The target is a predicted PIN-domain nucleic acid-binding protein from Cytophagales, possibly one domain of it: MTTNFALETNVLLYLYDSSDQAKRHVSESIIALNPIISTQVVSEFINVTKRLMKLPKKEVLFKCNRVFDRCQIVSVDQDILDHSYYILKKYDFQIFDSIIISSTLAAGCNTLYSEDLQHNQLIEGKLNIINPFLQPQ

The starting design is a 65-residue minibinder: RNKLSSLDKQQKRAREYILKLARKFKEDGGTAEEFREEYSPVLPFFARNFGMDVKELKELVKKGD

Folding the sequences together gives this model.
């Protein structure tokens, strides 16, 4: 089943290291619906998990794969890297964010969940950046 | 068109997830009200992000016996 929403790395990290139970529950809810993540996010998540968990590499990869099993992974290829330069120039995102946004657009998503990027920013008339942790209260 | 069908499928999966979560919570001795307090952002998240009715989701949690 193909979803139309994606995550950036920090949203995944709340599954493990959230000091806020509310944010962990939101991240768990998103994962339950099989979000899209790029191979850029995969690499970042493994790297941060490795530093935070201080576990043997076999255990780190095993734990990360249990998260990835619930996601739909999309590859960063040459076309995406080329397009990320356009995104970088137009929107002035950081490099890795530009790659993630380009991957997300290429996957046909209409939503990218991110805490750090600007909430409700519309990219290319197609992709809305949403902070999933904002409370409507 | 395909977007509407995809949204319907996502809403169905969200209901199934919410129901499963509420049933597990009740099996552990919790009430529906305690579930909503413990998991307070979950129903609003699905309502806001997937166009679901919070009242319907609250009723779903009560029926999750």
């Amino acid at each position: 089943m193909t979803t139309n929403f994606a995550l950036e790395t920090n949203v995944l990290l709340y599954l493990y290291d959230s000091s806020d139970q509310a944010k962990r529950h939101v991240s768990e809810s998103i994962i339950a619906l099989n979000p899209i993540i790029s191979t850029q996010v995969v690499s970042e998540f493994i790297n941060v998990t490795k530093r935070l968990m201080k576990l043997p590499k076999k255990e780190v990869l095993f734990k990360c794969n249990r998260v990835f099993d619930r996601c739909q992974i999309v590859s960063v290829d040459q076309d995406i890297l080329d397009h990320s330069y356009y995104i970088l120039k137009k929107y002035d995102f950081q490099i890795f964010d530009s790659i993630i946004i380009s991957s997300t657009l290429a996957a046909g998503c209409n939503t990218l969940y991110s805490e750090d990027l600007q909430h409700n920013q519309l990219i290319e008339g197609k992709l809305n950046i949403i902070n999933p942790f904002l409370q409507p209260q | 068109r395909n977007k509407l069908s995809s949204l319907d499928k996502q809403q169905k999966r969200a209901r199934e997830y919410i129901l499963k979560l509420a049933r597990k919570f009740k099996e552990d001795g919790g009430t529906a009200e305690e579930f909503r307090e413990e998991y307070s952002p979950v129903l609003p998240f699905f309502a806001r992000n997937f166009g679901m009715d919070v009242k319907e989701l609250k009723e779903l949690v009560k029926k999750g016996d």

The site spans the target's helical face from Q21 to L33, strand residues such as F5 and Y113, and loops near both ends of the chain. From the binder's first helix, Q10, R13 and Y17 reach the target's N4, F5 and the stretch from S29 to N34. Its second helix runs from E38 and Y39, beside the target's Q21 and H25, to F45, F46 and F50, which cover a largely nonpolar patch. All structures and binding effects here are computed, not measured. Replacements always refer to the binder.

## Design 1: E38->R/F45->Y/N49->A

Against the target, E38->R/F45->Y/N49->A makes for a far worse predicted binder, with no reliable pose. In the starting design, E38 hydrogen-bonds to the target's Q21, F45 lies among its V26, S29, I30, Y113 and P132, and N49 rests on its Y113. Reversing a charge, adding a hydroxyl and shortening a side chain all at once leaves the cause open. The start remains the working design.

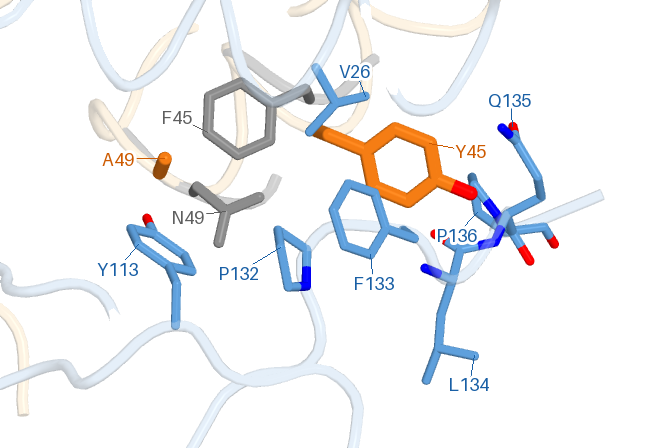
F45->Y and N49->A, laid onto the earlier pose near the target's V26, Y113 and P132, with old side chains gray, new ones orange and target residues blue. Here and below, any dashes link polar atoms that lie close in one sampled model; only those that persist from model to model count as bonds in the text.

## Design 2: K3->Q/Y17->Q/Y39->S

The K3->Q/Y17->Q/Y39->S variant is predicted to associate far less readily than the working design, and it too cannot be placed with confidence. The binder's K3 has no lasting contact to lose, but Y17 lies against the target's S29 and A32, and Y39 against its H25. Exchanging these broad rings for smaller polar groups is the likelier cause.

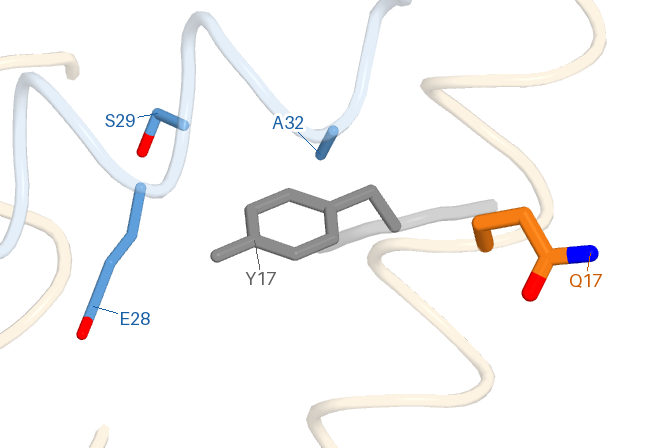
Y17->Q, laid onto the earlier pose beside the target's E28, S29 and A32.

## Design 3: E38->G

The E38->G variant's modelled grip is far looser than before, and its pose is uncertain. Glycine removes the side chain that hydrogen-bonds to the target's Q21, and it also tends to destabilize helices. Either effect could unseat this end of the binder's second helix.

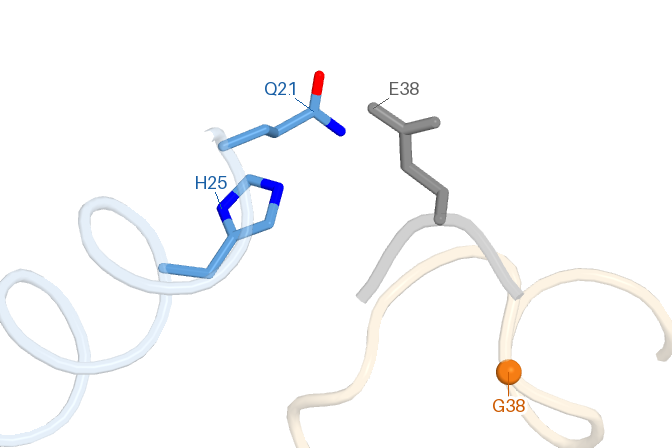
E38->G, laid onto the earlier pose near the target's Q21 and H25.

## Design 4: Y17->F/V42->Q/F50->L

Y17->F/V42->Q/F50->L makes for a worse predicted binder. F17 touches the target's A32 and L33 instead of S29 and A32. Q42 presses on the target's H25, V26 and S29, where valine made only glancing contact, while L50 loses phenylalanine's hold on the target's F5 and L33. The binder shifts: its Q10 and F45 gain contacts, but its E38 and Y39 leave the target's Q21 and H25. Those losses may outweigh the gains, though no single replacement can be blamed.

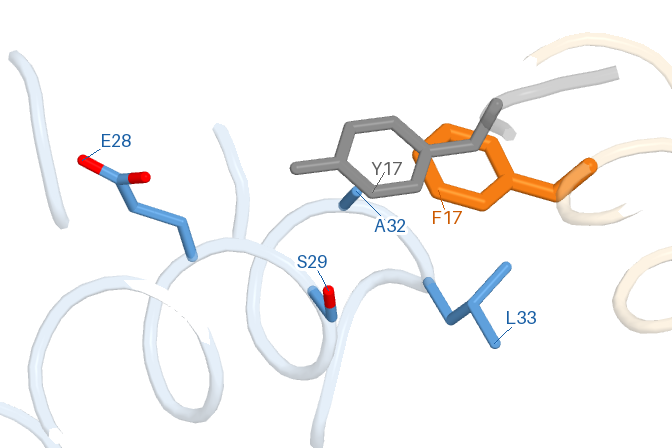
Y17->F with the target's E28, S29, A32 and L33.

## Design 5: P44->N

With P44->N, the binder is predicted to associate far more readily. Proline has no steady target contact, whereas asparagine hydrogen-bonds to the target's Q135 and lies against its P136. The amide suits this polar tail, and removing a proline may also relax the binder's second helix. The binder's E38 now hydrogen-bonds to the target's H25 instead of Q21, which it still touches, and V42 settles against the same histidine. This becomes the working design.

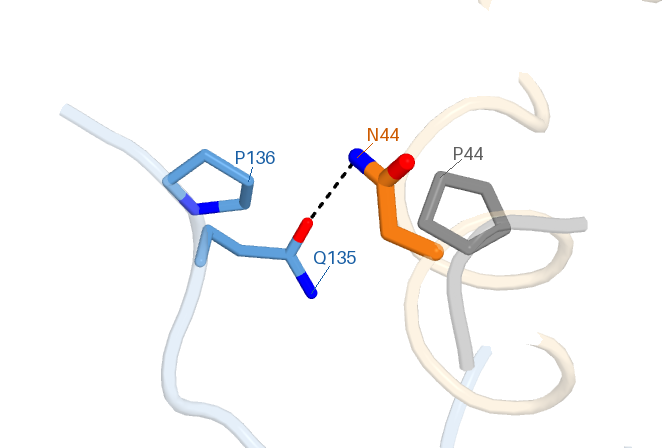
P44->N with the target's Q135 and P136.

## Design 6: S5->F

The S5->F variant's computed grip is tighter than before. Serine makes no lasting contact, but the binder's new F5 hydrogen-bonds through its backbone to the target's T3 and N4. The neighboring L4 and L7 meet the target's T2 and T3. Elsewhere, the binder's N49 gains a hydrogen bond to the target's Y113, and Q10 loses its bond to the target's N4. Since the new bonds at position 5 use the backbone, the ring may act indirectly, by favoring a loop shape that pairs with the target. S5->F is carried forward.

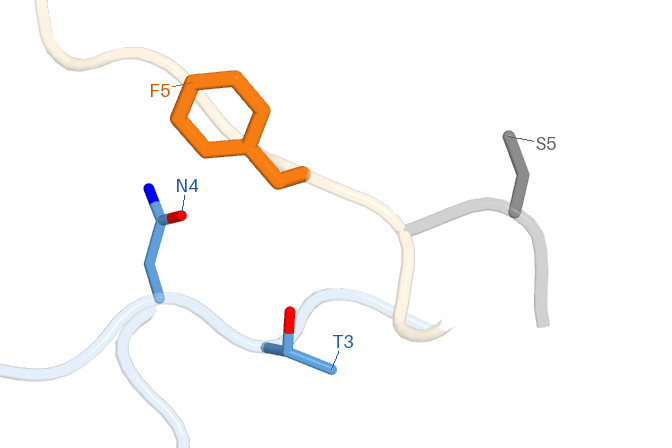
S5->F by the target's T3 and N4, with the old binder laid onto the new pose.

## Design 7: Y39->S

Against the target, Y39->S makes for a far worse predicted binder. Tyrosine lies against the target's H25, which serine does not reach, and the binder's E38 also loses its contacts with the target's Q21 and H25. The ring appears to hold this whole end of the interface in place. Its removal may also explain much of the result in design 2.

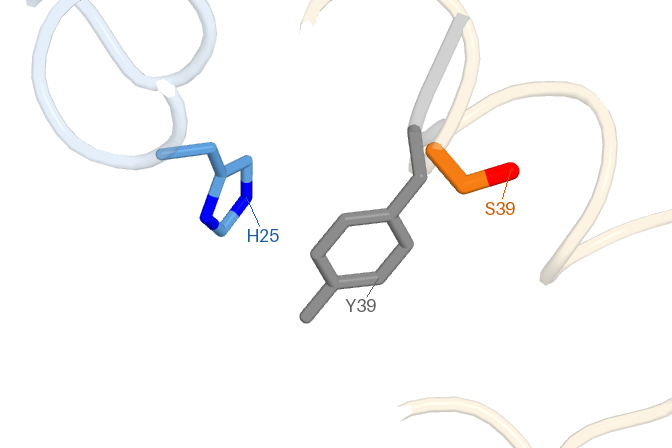
Y39->S beside the target's H25.

## Design 8: E38->Y

The E38->Y variant is expected to associate about as readily as the working design, and is not kept. Glutamate touches the target's Q21 and hydrogen-bonds to its H25; tyrosine touches both and bonds to Q21. A negative charge therefore seems unnecessary here, provided the side chain engages these polar residues, as glycine cannot.

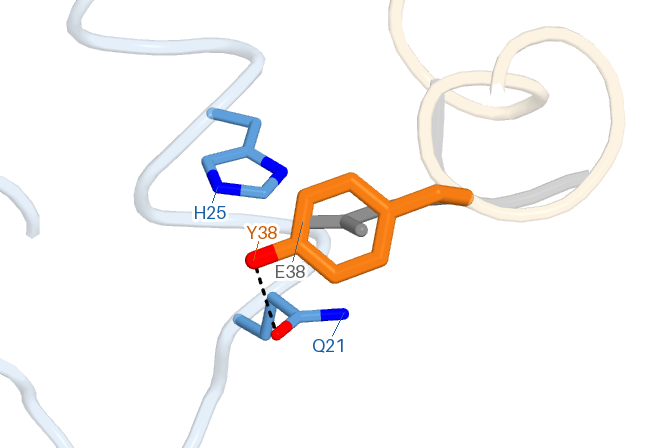
E38->Y with the target's Q21 and H25.

## Design 9: Q10->S

The Q10->S variant's predicted grip is looser than before. By now glutamine only grazes the target's T3, N4, F5 and L33, yet with serine more than these light contacts disappears. The binder's L4 leaves the target's T2, and the binder's F5 loses its backbone pairing with the target's T3. The longer side chain may brace the binder's loop against the target.

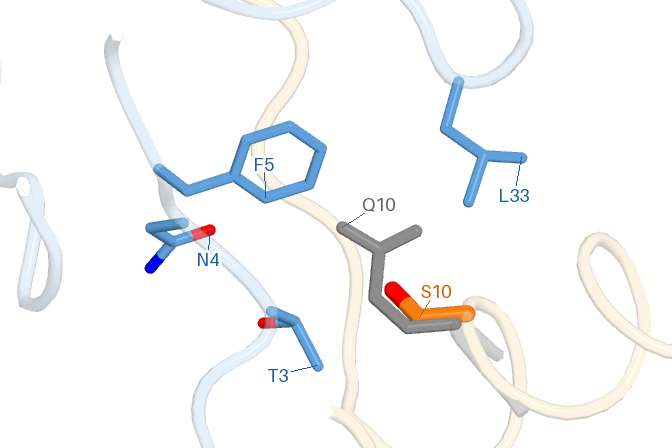
Q10->S near the target's T3, N4, F5 and L33.

## Design 10: Y17->R/E38->A/R48->V

Y17->R/E38->A/R48->V makes for a far worse binder in the model. R17 keeps tyrosine's contacts with the target's S29 and A32 and adds a hydrogen bond to S29. A38 merely brushes the target's H25, giving up glutamate's hold there and on Q21. V48 touches the target's P136 but loses arginine's bond to the L134 backbone. The loss at position 38 echoes E38->G, although this design cannot isolate it.

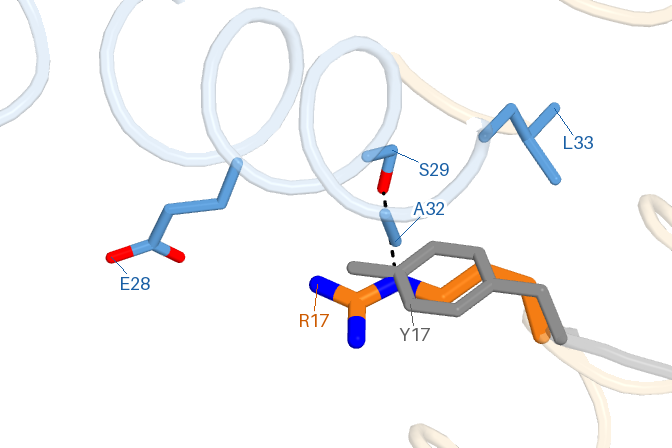
Y17->R with the target's E28, S29, A32 and L33.

## Design 11: L4->V

With L4->V, predicted association is essentially unchanged, so leucine stays. Valine rests on the target's T2 and N4 just as leucine does, which suggests that this loop position does not need the extra length.

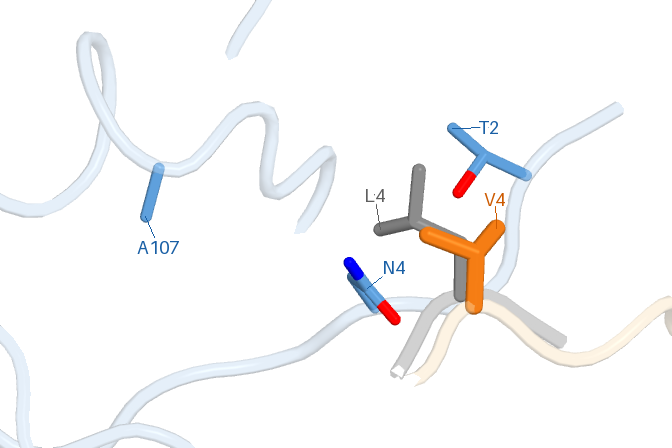
L4->V with the target's T2, N4 and A107.

## Design 12: F45->Y

The F45->Y variant's modelled grip is no tighter or looser than before, and phenylalanine stays. Tyrosine keeps the contacts with the target's V26, I30, Y113 and P132, touches its S29, and hydrogen-bonds to Y113. The binder's N49 loses its own bond to that residue, so the exchange may simply cancel out. This tolerance points toward the other replacements as the trouble in design 1, though the background differs.

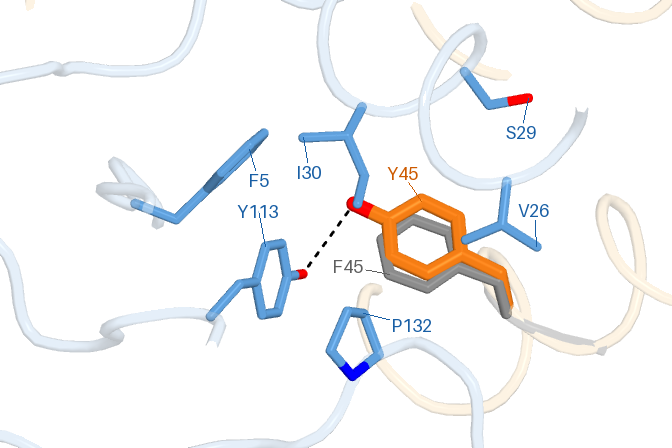
F45->Y among the target's F5, V26, S29, I30, Y113 and P132.

## Design 13: L4->N

Against the target, L4->N leaves predicted binding about the same, and it is not adopted. Asparagine keeps leucine's contacts with the target's T2 and N4 and adds a hydrogen bond to the latter. At an exposed edge, such a bond may be worth little more than the bond to water it replaces.

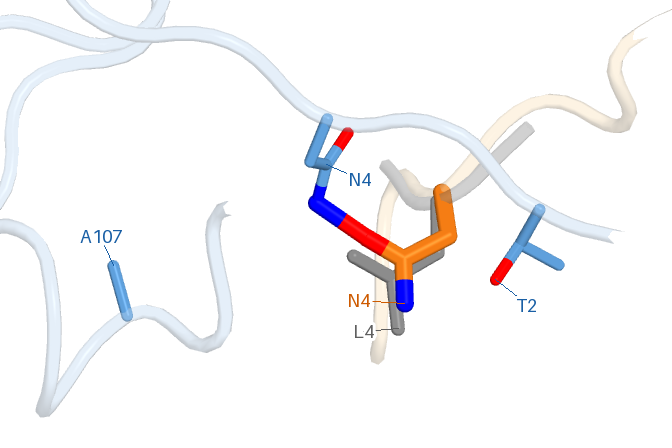
L4->N with the target's T2, N4 and A107.

## Design 14: L4->F/Y17->W/S40->L

The L4->F/Y17->W/S40->L variant is predicted to associate more readily than the working design, and takes its place. W17 still covers the target's S29 and A32 and adds a hydrogen bond to S29, for which the indole NH is well suited. The binder's F4 touches the target's N4 but not T2, and L40, like serine, only skims the target's Q135. The binder's V42 gains contact with the target's V26, while L7 comes off the target's T3 and R48 loses its bond to the target's L134. Tryptophan is a plausible contributor, but none of the three is tested alone.

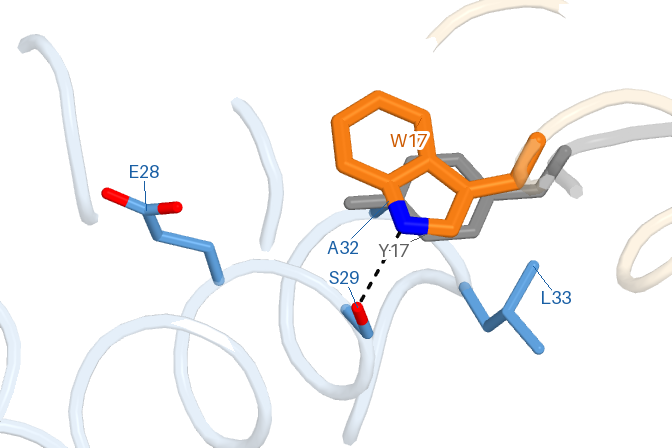
Y17->W with the target's E28, S29, A32 and L33.

## Design 15: R13->K

The R13->K variant's computed grip is looser than before. Lysine still lies against the target's L33 and hydrogen-bonds to its N34, but it misses arginine's bond to the L33 backbone. The binder's L7 also loses its backbone pairing with the target's M1. Charge is conserved, so the branched guanidinium group, able to bridge neighboring acceptors, is probably what matters.

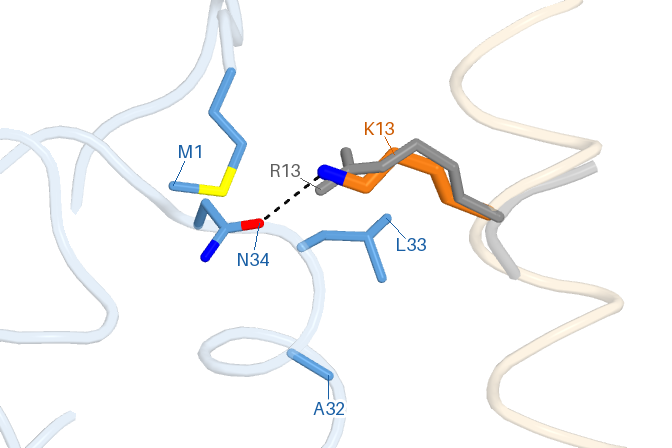
R13->K with the target's M1, A32, L33 and N34.

## Design 16: S6->T

S6->T makes for an essentially unchanged predicted binder, so serine stays. Both residues only brush the target's M1 and T2. Threonine also grazes its T3, against which the binder's L7 settles again, but these edge contacts seem to add little.

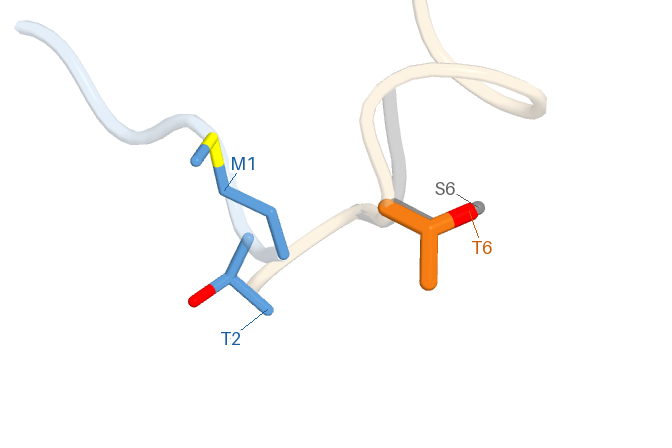
S6->T near the target's M1 and T2.

## Design 17: Y39->L/V42->Q/N49->I

The Y39->L/V42->Q/N49->I variant is predicted to associate far less readily, and no dependable pose emerges. It removes the ring on the target's H25, puts a longer polar side chain where valine fits against the target's H25, V26 and S29, and drops the amide that bonds to the target's Y113. Any of these could matter. Design 7 makes Y39 a suspect, and V42->Q also appears in the weaker design 4.

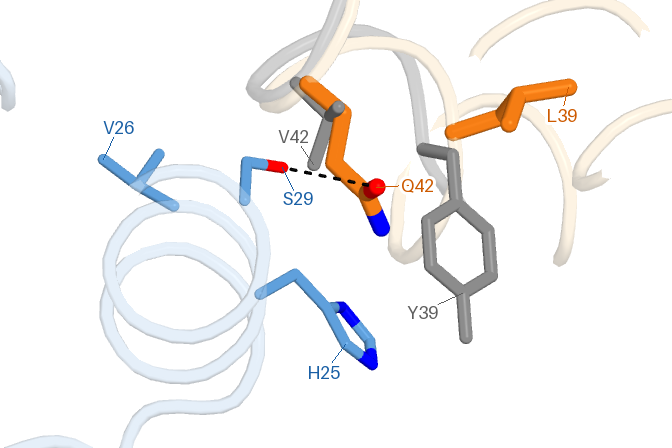
V42->Q and Y39->L near the target's H25, V26 and S29.

## Design 18: N49->Q

The N49->Q variant's predicted grip is looser than before. Glutamine touches and hydrogen-bonds to the target's Y113 just as asparagine does, so the local contacts do not explain the result. The binder's R48 gains a bond to the target's N131 backbone, but the binder's F5 and L7 lose their backbone-to-backbone pairing with the target's T3 and M1, although F5 still bonds to T3 in another way. The longer side chain may nudge the binder enough to disturb that loop.

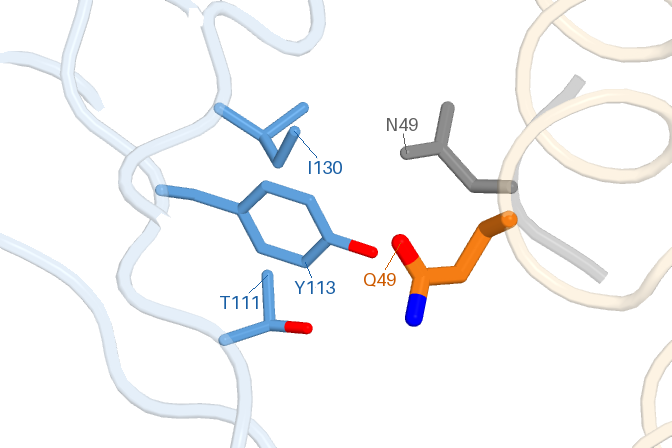
N49->Q with the target's T111, Y113 and I130.

## The final design

The best overall is design 14, which carries L4->F/S5->F/Y17->W/S40->L/P44->N: RNKFFSLDKQQKRAREWILKLARKFKEDGGTAEEFREEYLPVLNFFARNFGMDVKELKELVKKGD

It is predicted to bind far better than the start, and its interface is modelled with confidence.

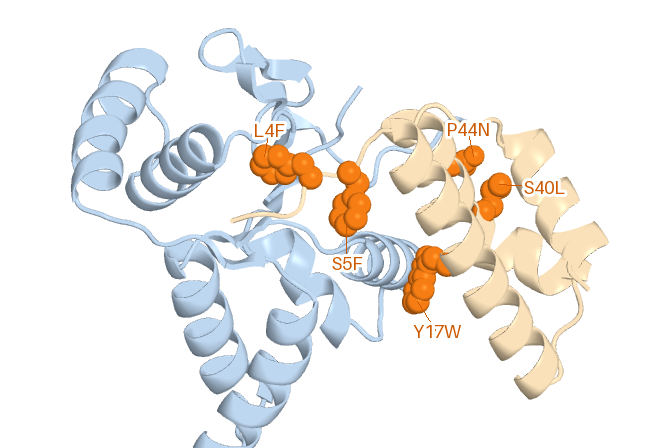
The whole final complex, with the target pale blue, the binder pale orange and the side chains that differ from the start as orange spheres.

## What the target wants

The predictions favor an aromatic center, with binder positions 45, 46 and 50 covering the target's F5, V26, I30, L33, Y113 and P132. Phenylalanine or tyrosine serves at 45, while the evidence for 46 and 50 rests mainly on their contacts. Beside the target's Q21 and H25, they favor tyrosine at 39 and a side chain at 38 that can both reach and hydrogen-bond, such as glutamate or tyrosine. Compact valine fits at 42.

Around that center, the favored residues are asparagine at 44 for the target's Q135 and P136, asparagine at 49 for its Y113, and arginine at 13 for its L33 and N34. Tryptophan at 17 suits the target's S29 and A32, though its own share is unresolved. Phenylalanine at 5 and glutamine at 10 appear to support backbone pairing with the target's N-terminus, while positions 4 and 6 tolerate the changes tried.

The predictions disfavor very small residues at 10, 38 and 39, proline at 44, and even the conservative R13->K and N49->Q. An added hydrogen bond does not by itself improve predicted binding, so each replacement is best judged by what happens across the whole interface.